# Mutating an antibody Fv against the ribonuclease P protein component

The target was the ribonuclease P protein component from Betaproteobacteria: MPVTRATFPRHYRLIKTDEFSSVFGFRKAVKSRHFLLHYRPQTESEQTGPRLGLVVAKRLLRRSVDRNLIRRLARESFRLIRSRLVQRDLVLRLATRPAELDRRALAEEMQSLFDKMSTTRR

The starting Fv, numbered sequentially along each chain: VH: QVKLQQSGAEFVKAGASVKLSCKTSGYAAIYVPIHWVKQSPGQGLEWIGEIIISNGKINYNQKFKGKATLTVDKSSSTAYMHLNSLTSEDSAVYYCTSEFFDDFSWGQGTTVTVSS VL: DIELTQSPLSLPVSLGDQASISCTSSQSVADEYDTDFLHWYLQKPGQSPKLLIYTTSFRASGVPDRFSGSGSGTDFTLKISRVEAADLGIYFCSQLLEDSSTFGGGTKLEIK

A model of the two together, with the target as the first chain:
Amino acid sequence: MPVTRATFPRHYRLIKTDEFSSVFGFRKAVKSRHFLLHYRPQTESEQTGPRLGLVVAKRLLRRSVDRNLIRRLARESFRLIRSRLVQRDLVLRLATRPAELDRRALAEEMQSLFDKMSTTRR
Amino acid sequence: QVKLQQSGAEFVKAGASVKLSCKTSGYAAIYVPIHWVKQSPGQGLEWIGEIIISNGKINYNQKFKGKATLTVDKSSSTAYMHLNSLTSEDSAVYYCTSEFFDDFSWGQGTTVTVSS
Amino acid sequence: DIELTQSPLSLPVSLGDQASISCTSSQSVADEYDTDFLHWYLQKPGQSPKLLIYTTSFRASGVPDRFSGSGSGTDFTLKISRVEAADLGIYFCSQLLEDSSTFGGGTKLEIK
Repeated sequence: MPVTRATFPRHYRLIKTDEFSSVFGFRKAVKSRHFLLHYRPQTESEQTGPRLGLVVAKRLLRRSVDRNLIRRLARESFRLIRSRLVQRDLVLRLATRPAELDRRALAEEMQSLFDKMSTTRR
Repeated sequence: QVKLQQSGAEFVKAGASVKLSCKTSGYAAIYVPIHWVKQSPGQGLEWIGEIIISNGKINYNQKFKGKATLTVDKSSSTAYMHLNSLTSEDSAVYYCTSEFFDDFSWGQGTTVTVSS
Repeated sequence: DIELTQSPLSLPVSLGDQASISCTSSQSVADEYDTDFLHWYLQKPGQSPKLLIYTTSFRASGVPDRFSGSGSGTDFTLKISRVEAADLGIYFCSQLLEDSSTFGGGTKLEIK
């Protein structure tokens, strides 16, 4: 069943520069070893569910294949939890170069950050 | 990258006013706060306030309300700070700075010298 | 209002020493999940401040790994593992929040 095009629909994405700037200007984040997850509450004008933007700087990962791996892991981690996320705009940013691109470890690290944004708090 | 270019030094008499400029360029500059910071000789840094060029949203340090007025010109991507009723205590270097995740830029500073 | 208190105000060192600078916030601003936006700058004579560490622990572009930042809540530390001549100057911490941005008073790193 071909459903891959709906894995990360546009309405779940932050795209415009002002959308990213609004999240960063709120100045709230949770951190992990390699990432910052920036967030802000969504405005009252329209609430369509959580949205995700990604920042993976070339200065931290020079090869596009490596940056795309990070983006793919982030999108998949978001997809798995987005039905439980609070109504927030989120930007996941690579902040420290990983020594190794351990897919499992990076995905678990991302998941721990998204868990902090879920409606089910511990 | 955000780049910040500040206007030149000001030499003015007490009681006058000055208008300092901070021209921004680069990615996302008009959507993030442009901060103004005062550094008096031999002193630390004091936050004056912030303004977002794209929407004019302002926050002031209460200490500087009435002394400083922040404005923008969106068409030139420029932030301004007006200082009124200058005294010798206003003699300082004034910086603009932009904070956008890992793109923290500081202008070169504008020295204001107020003579009695 | 949040105050940032730096210690020491003056830190004399010999080249090659380890240096440690403290920044203490008068109150925590983060909820249990939030990261403090606590930054470290170096200002050399006649220059603008330059960012060293952002968001407690992340090195800015071009900053050598002998600089490290740590801390949480109210207590934050900048460490330099081996001081070089280029590291001399005044160090500032800052916390930039939408309505309470502030700077520490500075720590002068200088030769004994």

All structures and binding outcomes here came from a model, and none was measured.

## Design 1: H:Phe100Tyr

H:Phe100Tyr was predicted to be harmful relative to the starting Fv, which served as the first baseline. H: and L: mark the antibody's heavy and light chains, and unprefixed residues belong to the target.

H:Phe100, in CDR-H3, had packed against the helical residues Ser21 and Phe24. Tyrosine keeps the ring but adds a hydroxyl, which is costly to bury without a hydrogen-bond partner. That may have been the problem, although the mutant could not be placed on the target reliably enough to check. The mutation was dropped.

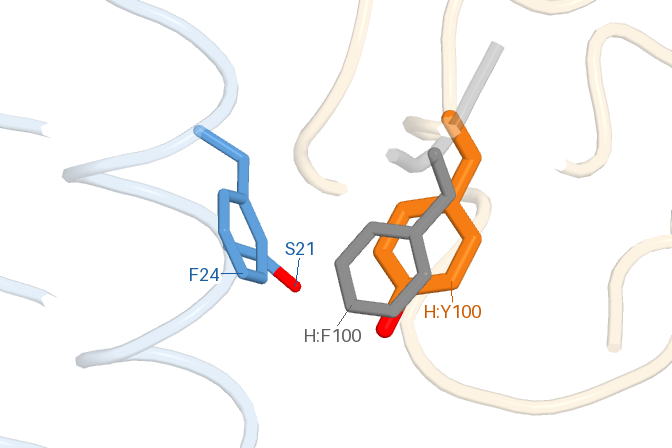
H:Phe100Tyr beside Ser21 and Phe24, with the old side chain in gray, the new one in orange and target residues in blue. In every panel, a dashed line is a polar contact in that particular model; only those that persist from model to model count as bonds in the text.

## Design 2: H:Tyr27Phe/H:Pro33Asp

The CDR-H1 pair H:Tyr27Phe/H:Pro33Asp scored below the baseline. H:Tyr27 had rested on Thr17, while H:Pro33 only grazed Arg27, a target loop residue.

An aspartate near an arginine looks attractive, but H:Glu50 already formed a salt bridge with Arg27, and another carboxylate might have been hard to accommodate. With an uncertain pose and two simultaneous changes, neither could be singled out. Both were discarded.

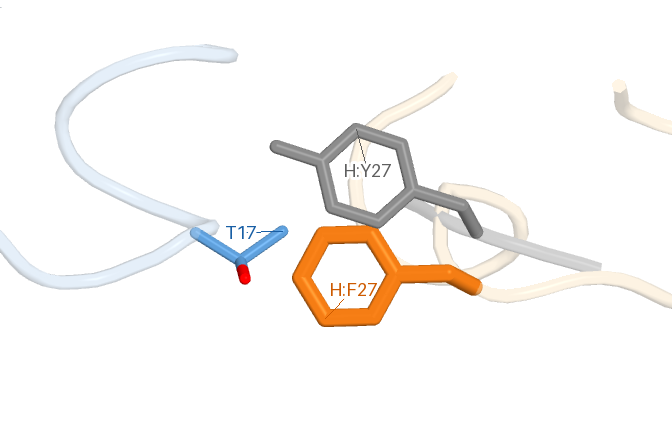
H:Tyr27Phe near Thr17, with the variant laid onto the baseline's pose.

## Design 3: L:Tyr33Asp

Computed binding went down with L:Tyr33Asp. This CDR-L1 tyrosine had packed against Lys116 and Arg121 and hydrogen-bonded to the latter.

Aspartate complements those residues in charge, but it is short and offers no flat surface for their long side chains to lie on. The ring was plausibly worth more than the charge, though no dependable pose emerged to confirm it. The tyrosine stayed.

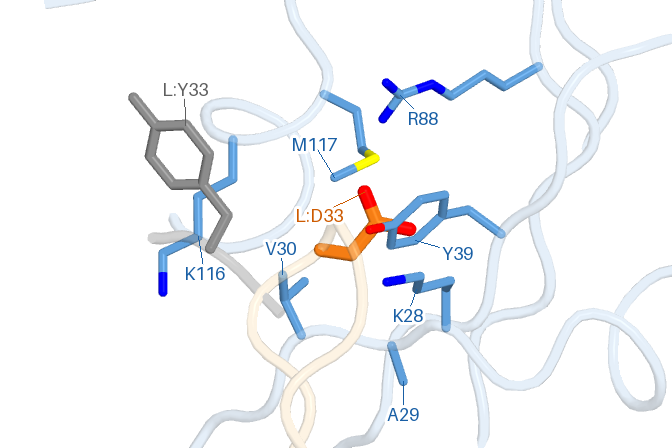
L:Tyr33Asp laid onto the baseline's pose, among target residues including Lys28, Tyr39 and Lys116.

## Design 4: L:Thr56Ile

L:Thr56Ile was inferior to the baseline by the score. L:Thr56, in CDR-L2, had made only marginal contact with Lys31 on a target strand. Isoleucine retains the beta branch while replacing the hydroxyl with more hydrocarbon. The mutant's placement was uncertain, and so faint a starting contact did not explain the loss. The baseline was unchanged.

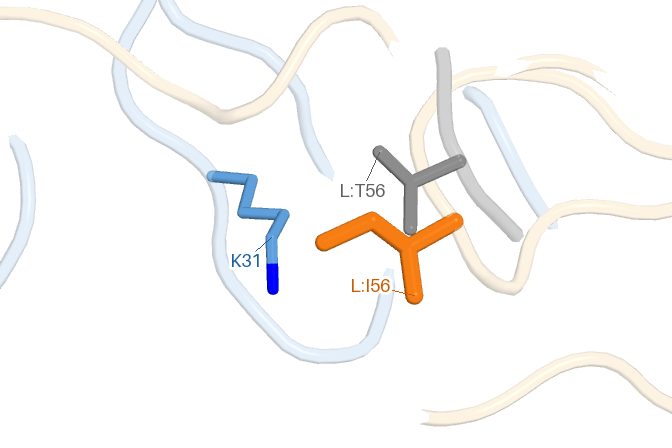
L:Thr56Ile next to Lys31.

## Design 5: H:Phe101His

H:Phe101His was predicted to be damaging. The CDR-H3 phenylalanine had sat against Phe24, Val55 and Arg93, a largely greasy patch bordered by a positive charge. Histidine is smaller and much more polar, so it probably suited that surface poorly. The model found no convincing pose for it, and the mutation was not kept.

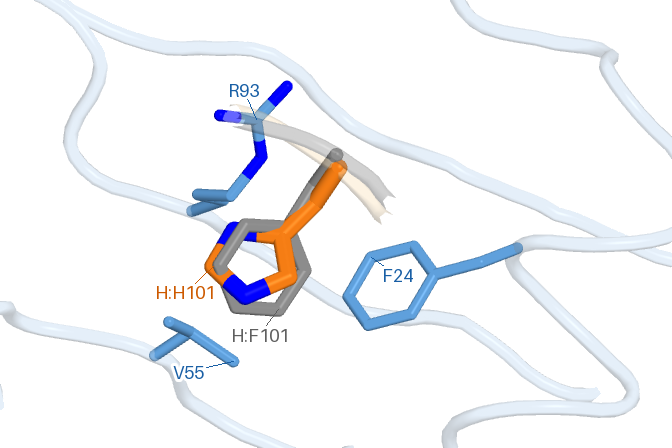
H:Phe101His with Phe24, Val55 and Arg93.

## Design 6: H:Val32Ser/L:Thr55Arg

With H:Val32Ser/L:Thr55Arg, computed binding fell. H:Val32 in CDR-H1 had just brushed Ser21, and L:Thr55 in CDR-L2 had packed on the strand residue Leu36.

Arginine would put a long, positive side chain where a compact one had fitted, on a target face already rich in lysine and arginine. Serine could also have weakened the packing of CDR-H1. The pose was too doubtful to distinguish these possibilities, and neither mutation was retained.

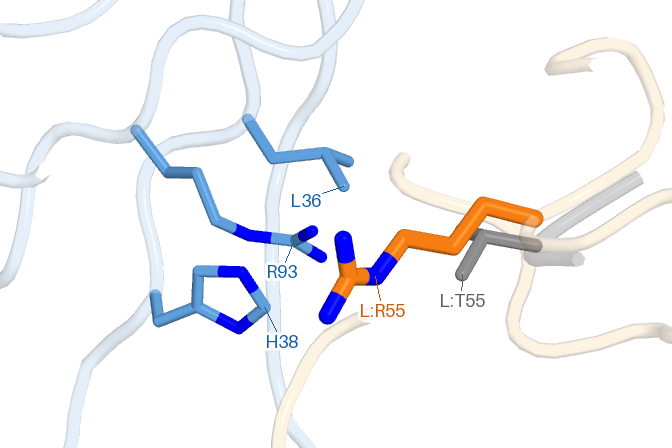
L:Thr55Arg near Leu36, His38 and Arg93, with the variant laid onto the baseline's pose.

## Design 7: H:Tyr31Phe

H:Tyr31Phe scored below the baseline. In CDR-H1, H:Tyr31 had lain across the helical residues Thr17, Asp18 and Ser21. Only the hydroxyl was removed, which suggested that this polar patch preferred a ring with a polar tip. No specific hydrogen bond from that hydroxyl had been seen, however, and the mutant had no trustworthy pose. Tyrosine remained in place.

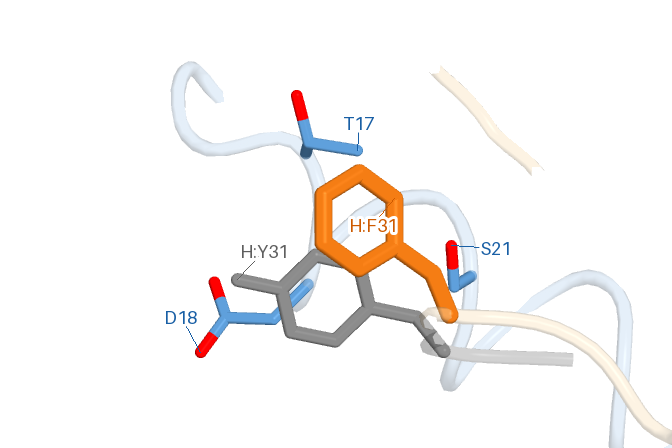
H:Tyr31Phe alongside Thr17, Asp18 and Ser21.

## Design 8: H:His35Tyr/L:Leu96Glu

The combination H:His35Tyr/L:Leu96Glu was predicted to be harmful. H:His35 in CDR-H1 and L:Leu96 in CDR-L3 had both been at the fringe of Arg27.

Such positions typically lie near the junction of the two variable domains, where a larger ring or a partly buried charge can disturb packing. Either change could have been responsible, and the modelled complex was too uncertain to say. Both were left behind.

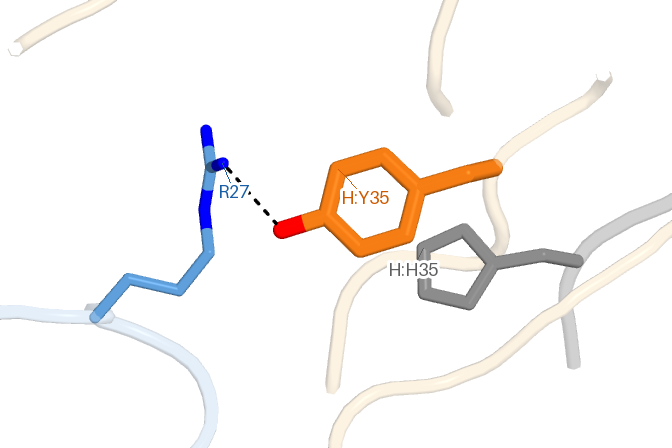
H:His35Tyr near Arg27.

## Design 9: H:Pro33Ile

Computed binding went up with H:Pro33Ile. Where the proline had grazed only Arg27, the isoleucine lightly touched Ser21 and Gly25 as well.

The clearer changes were elsewhere. H:Glu99 gained a salt bridge to Arg27, H:Ser54 packed on Asp18 and L:Glu98 packed on Phe26, while H:Tyr31 lost its packing on Asp18 and Ser21. Replacing the rigid proline with a larger hydrophobic residue may have let the surrounding loops settle differently. This design became the baseline.

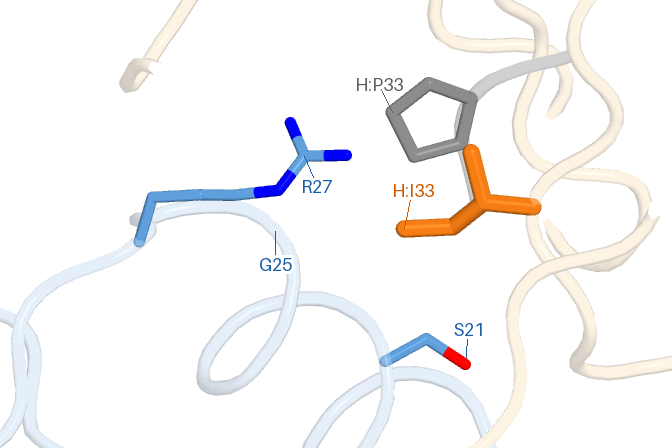
H:Pro33Ile with Ser21, Gly25 and Arg27.

## Design 10: H:Phe101Leu/L:Leu97Ala

H:Phe101Leu/L:Leu97Ala was superior to the new baseline by the score. H:Leu101 preserved the packing on Phe24 and Val55, and it met Arg93 through a backbone hydrogen bond where the phenylalanine had packed against it. Unlike histidine, leucine kept the position nonpolar.

In CDR-L3, L:Leu97 had by then been making little contact with Arg27, whereas L:Ala97 hydrogen-bonded to it through its own backbone. Nearby, L:Asp31 gained a salt bridge to Lys28, L:Thr56 gained a hydrogen bond to Lys31, and L:Tyr33 lost contact with Val30. Smaller side chains may have eased the approach of both backbones, but the credit could not be divided. Both mutations were carried forward.

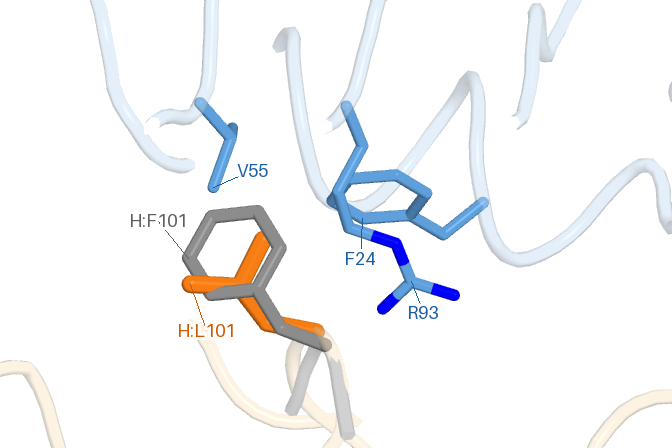
H:Phe101Leu against Phe24, Val55 and Arg93.

## Design 11: L:Thr56Ile

On this baseline, L:Thr56Ile scored far above its parent. The threonine's hydrogen bond to Lys31 disappeared, and the isoleucine hardly contacted that residue. Its neighbors did more: the backbone of L:Thr55 hydrogen-bonded to Lys31, and L:Phe58 added packing on Thr96. The salt bridge between L:Asp31 and Lys28 was lost.

The benefit therefore seemed indirect, perhaps arising from how isoleucine supported CDR-L2. The same mutation had been predicted to be harmful in design 4, so its value depended on the mutations acquired since. It joined the baseline.

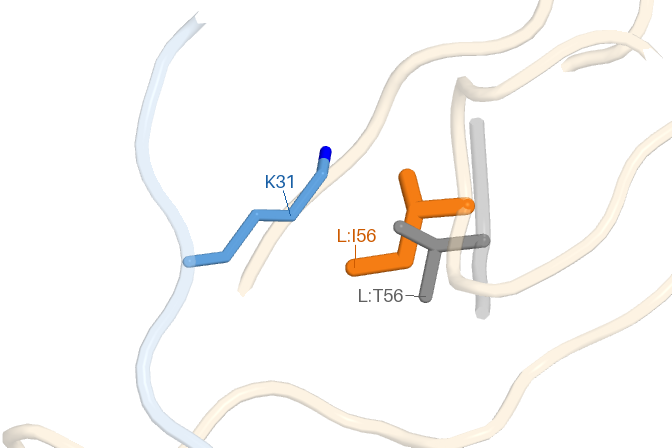
L:Thr56Ile beside Lys31.

## Design 12: H:Tyr27Gly

H:Tyr27Gly was predicted to be harmless, scoring about level with the baseline. The tyrosine no longer held its original contact with Thr17, and glycine made no lasting contact either. The ring thus appeared dispensable for the modelled interface at this stage. With nothing gained, the baseline kept its tyrosine.

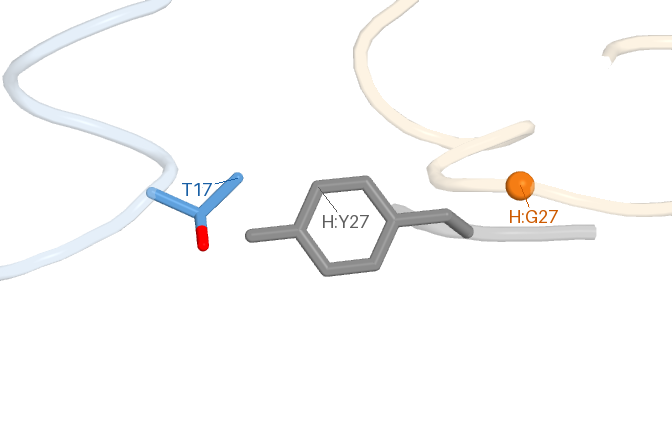
H:Tyr27Gly and the target's Thr17.

## Design 13: H:Tyr31Gln

H:Tyr31Gln lowered computed binding. In this baseline the tyrosine packed on Thr17 and Asp18 and made a backbone hydrogen bond to Ser21, and glutamine reproduced all of that. The visible loss was the backbone hydrogen bond from H:Leu101 to Arg93.

The local contacts did not account for the decline. Taken with the phenylalanine result, it suggested that the position benefited from both a rigid ring and a polar end. Glutamine was not adopted.

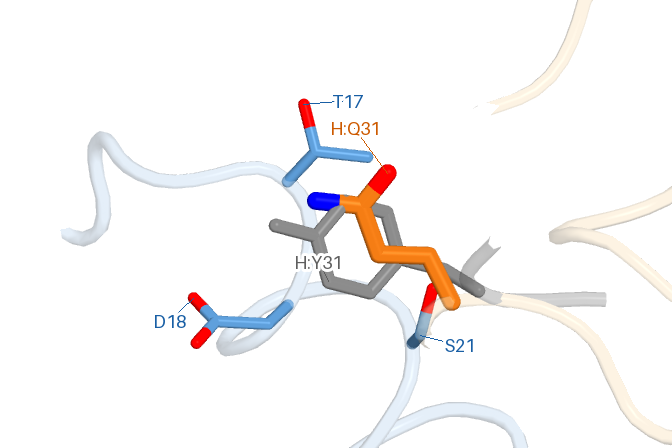
H:Tyr31Gln with Thr17, Asp18 and Ser21.

## Design 14: L:Glu98Gln

L:Glu98Gln was predicted to be advantageous. The CDR-L3 glutamate had only skimmed Phe26 and Arg27. Glutamine hydrogen-bonded to the backbone of Phe26 and packed on Lys28, and H:Asp102 gained packing on Phe24.

The two side chains are almost the same size, but an amide can donate a hydrogen bond to a backbone carbonyl, which a charged carboxylate cannot. That probably mattered more than a negative charge that had formed no salt bridge. This design became the baseline.

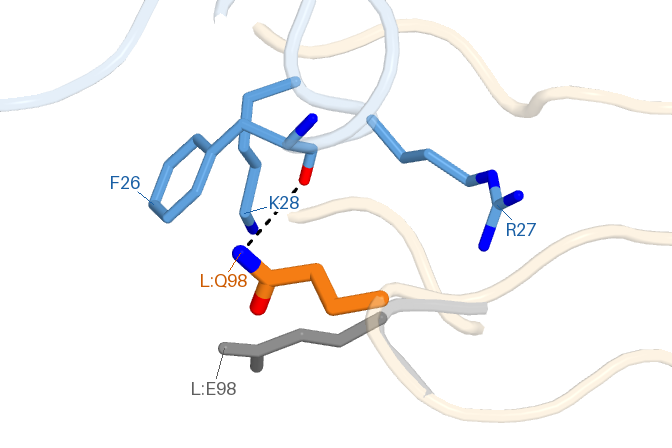
L:Glu98Gln near Phe26, Arg27 and Lys28.

## Design 15: H:Leu101Val

H:Leu101Val was inferior by the score. Leucine had now been packing on Phe20 and Phe24. Valine kept Phe24, packed on Val55 and Arg93 and made a backbone hydrogen bond to Arg93, but it did not reach Phe20.

H:Asp102 left Phe24 and formed a salt bridge with Arg59, while H:Ser54 replaced H:Tyr31 on Asp18 and H:Phe100 lost Thr17. The shorter, beta-branched residue may have shifted the heavy chain along the helix, with the new contacts failing to compensate. Leucine was retained.

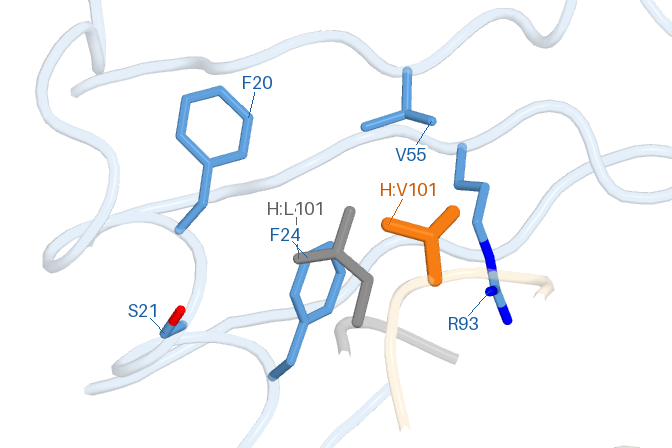
H:Leu101Val among Phe20, Ser21, Phe24, Val55 and Arg93.

## Design 16: L:Ile56Ala

Computed binding dropped sharply with L:Ile56Ala. Both residues made only slight contact with Lys31, so the direct contact explained little. Further away, H:Asp102 lost its packing on Phe24 and its hydrogen bond to His38, and L:Gln98 came off Lys28.

Alanine and threonine had now both fared worse than isoleucine in the later backgrounds. This fitted the idea that hydrophobic bulk here helped position the Fv once the other mutations were present. Isoleucine stayed.

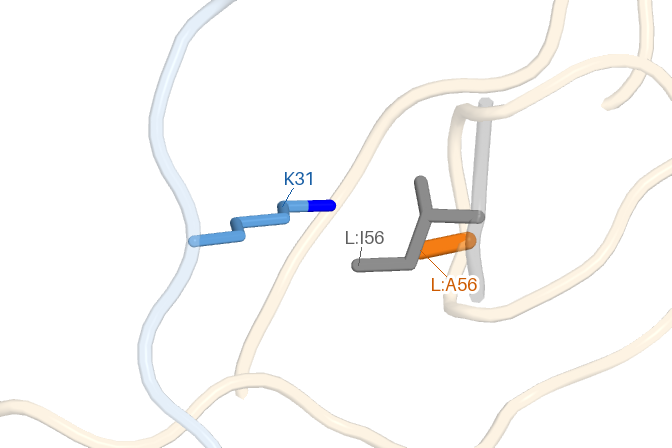
L:Ile56Ala next to Lys31.

## Design 17: H:Tyr31Gly/L:Leu96Pro

H:Tyr31Gly/L:Leu96Pro scored far below the baseline. Glycine gave up the tyrosine's packing on Thr17 and Asp18 and made only a backbone hydrogen bond to Ser21. Proline packed on Arg27, as the leucine had.

H:Leu101 exchanged Phe20 for Val55, H:Asp102 left Phe24 and His38 for a salt bridge with Arg59, and L:Tyr33 gained packing on Arg121. Losing the ring was a plausible cause given the other results at that position, but proline could also have strained CDR-L3. Neither mutation was kept.

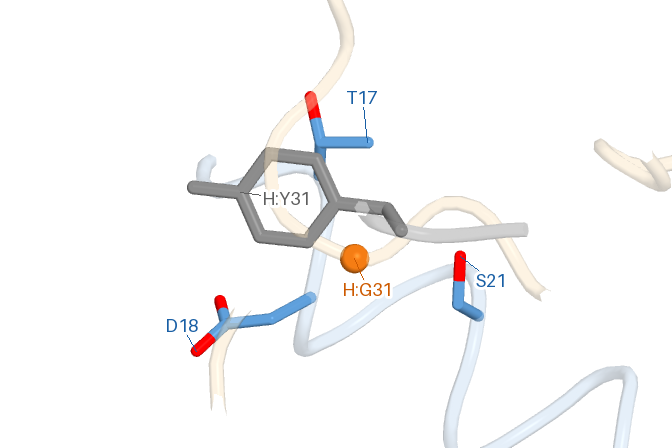
H:Tyr31Gly beside Thr17, Asp18 and Ser21.

## The best design and what the predictions favored

Design 14 was the best overall, carrying H:Pro33Ile/H:Phe101Leu/L:Thr56Ile/L:Leu97Ala/L:Glu98Gln. It scored far above the starting Fv and had a confidently modelled interface.

Its sequence was: VH: QVKLQQSGAEFVKAGASVKLSCKTSGYAAIYVIIHWVKQSPGQGLEWIGEIIISNGKINYNQKFKGKATLTVDKSSSTAYMHLNSLTSEDSAVYYCTSEFLDDFSWGQGTTVTVSS VL: DIELTQSPLSLPVSLGDQASISCTSSQSVADEYDTDFLHWYLQKPGQSPKLLIYTISFRASGVPDRFSGSGSGTDFTLKISRVEAADLGIYFCSQLAQDSSTFGGGTKLEIK

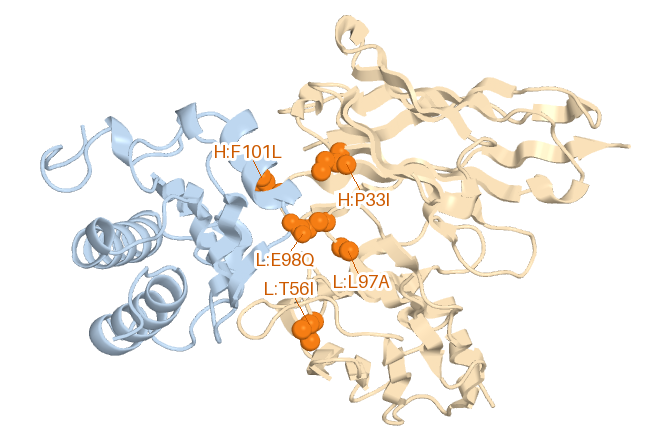
The final complex, with the target in pale blue, the Fv in pale orange and the side chains that differ from the start as orange spheres.

On the target's helical surface, the predictions favored H:Tyr31 over Thr17 and Asp18, H:Phe100 against Thr17, and a nonpolar residue at H:101 long enough to reach Phe20 and Phe24, as leucine was. H:Asp102 lay against Phe24 and paired with His38 and Arg93. Both later designs that moved it to Arg59 scored lower.

Arg27 was a hub, held by salt bridges from H:Glu50 and H:Glu99, packing from L:Leu96 and L:Phe37, and the backbone of L:Ala97. Beside it, the model preferred hydrophobic isoleucine at H:33 and a neutral amide at L:98 for the Phe26 backbone.

Along the strands, L:Asp34 engaged Lys28 and Tyr39, and L:Thr35 paired backbone to backbone with Ala29. L:Thr55 and L:Ser57 hydrogen-bonded to Lys31, and L:Phe58 covered Lys31, Leu36, Ala95 and Thr96. Bulky L:Ile56 was strongly favored despite minimal contact, but only in the later backgrounds. At the edge, aromatic L:Tyr33 lay against Lys116.

The predictions argued against replacing H:Tyr31 or L:Tyr33, adding polarity at H:100 or H:101, and shortening H:Leu101 or L:Ile56. They also gave no support to adding acids simply because the target was basic: the favored carboxylates were those with a well-placed partner.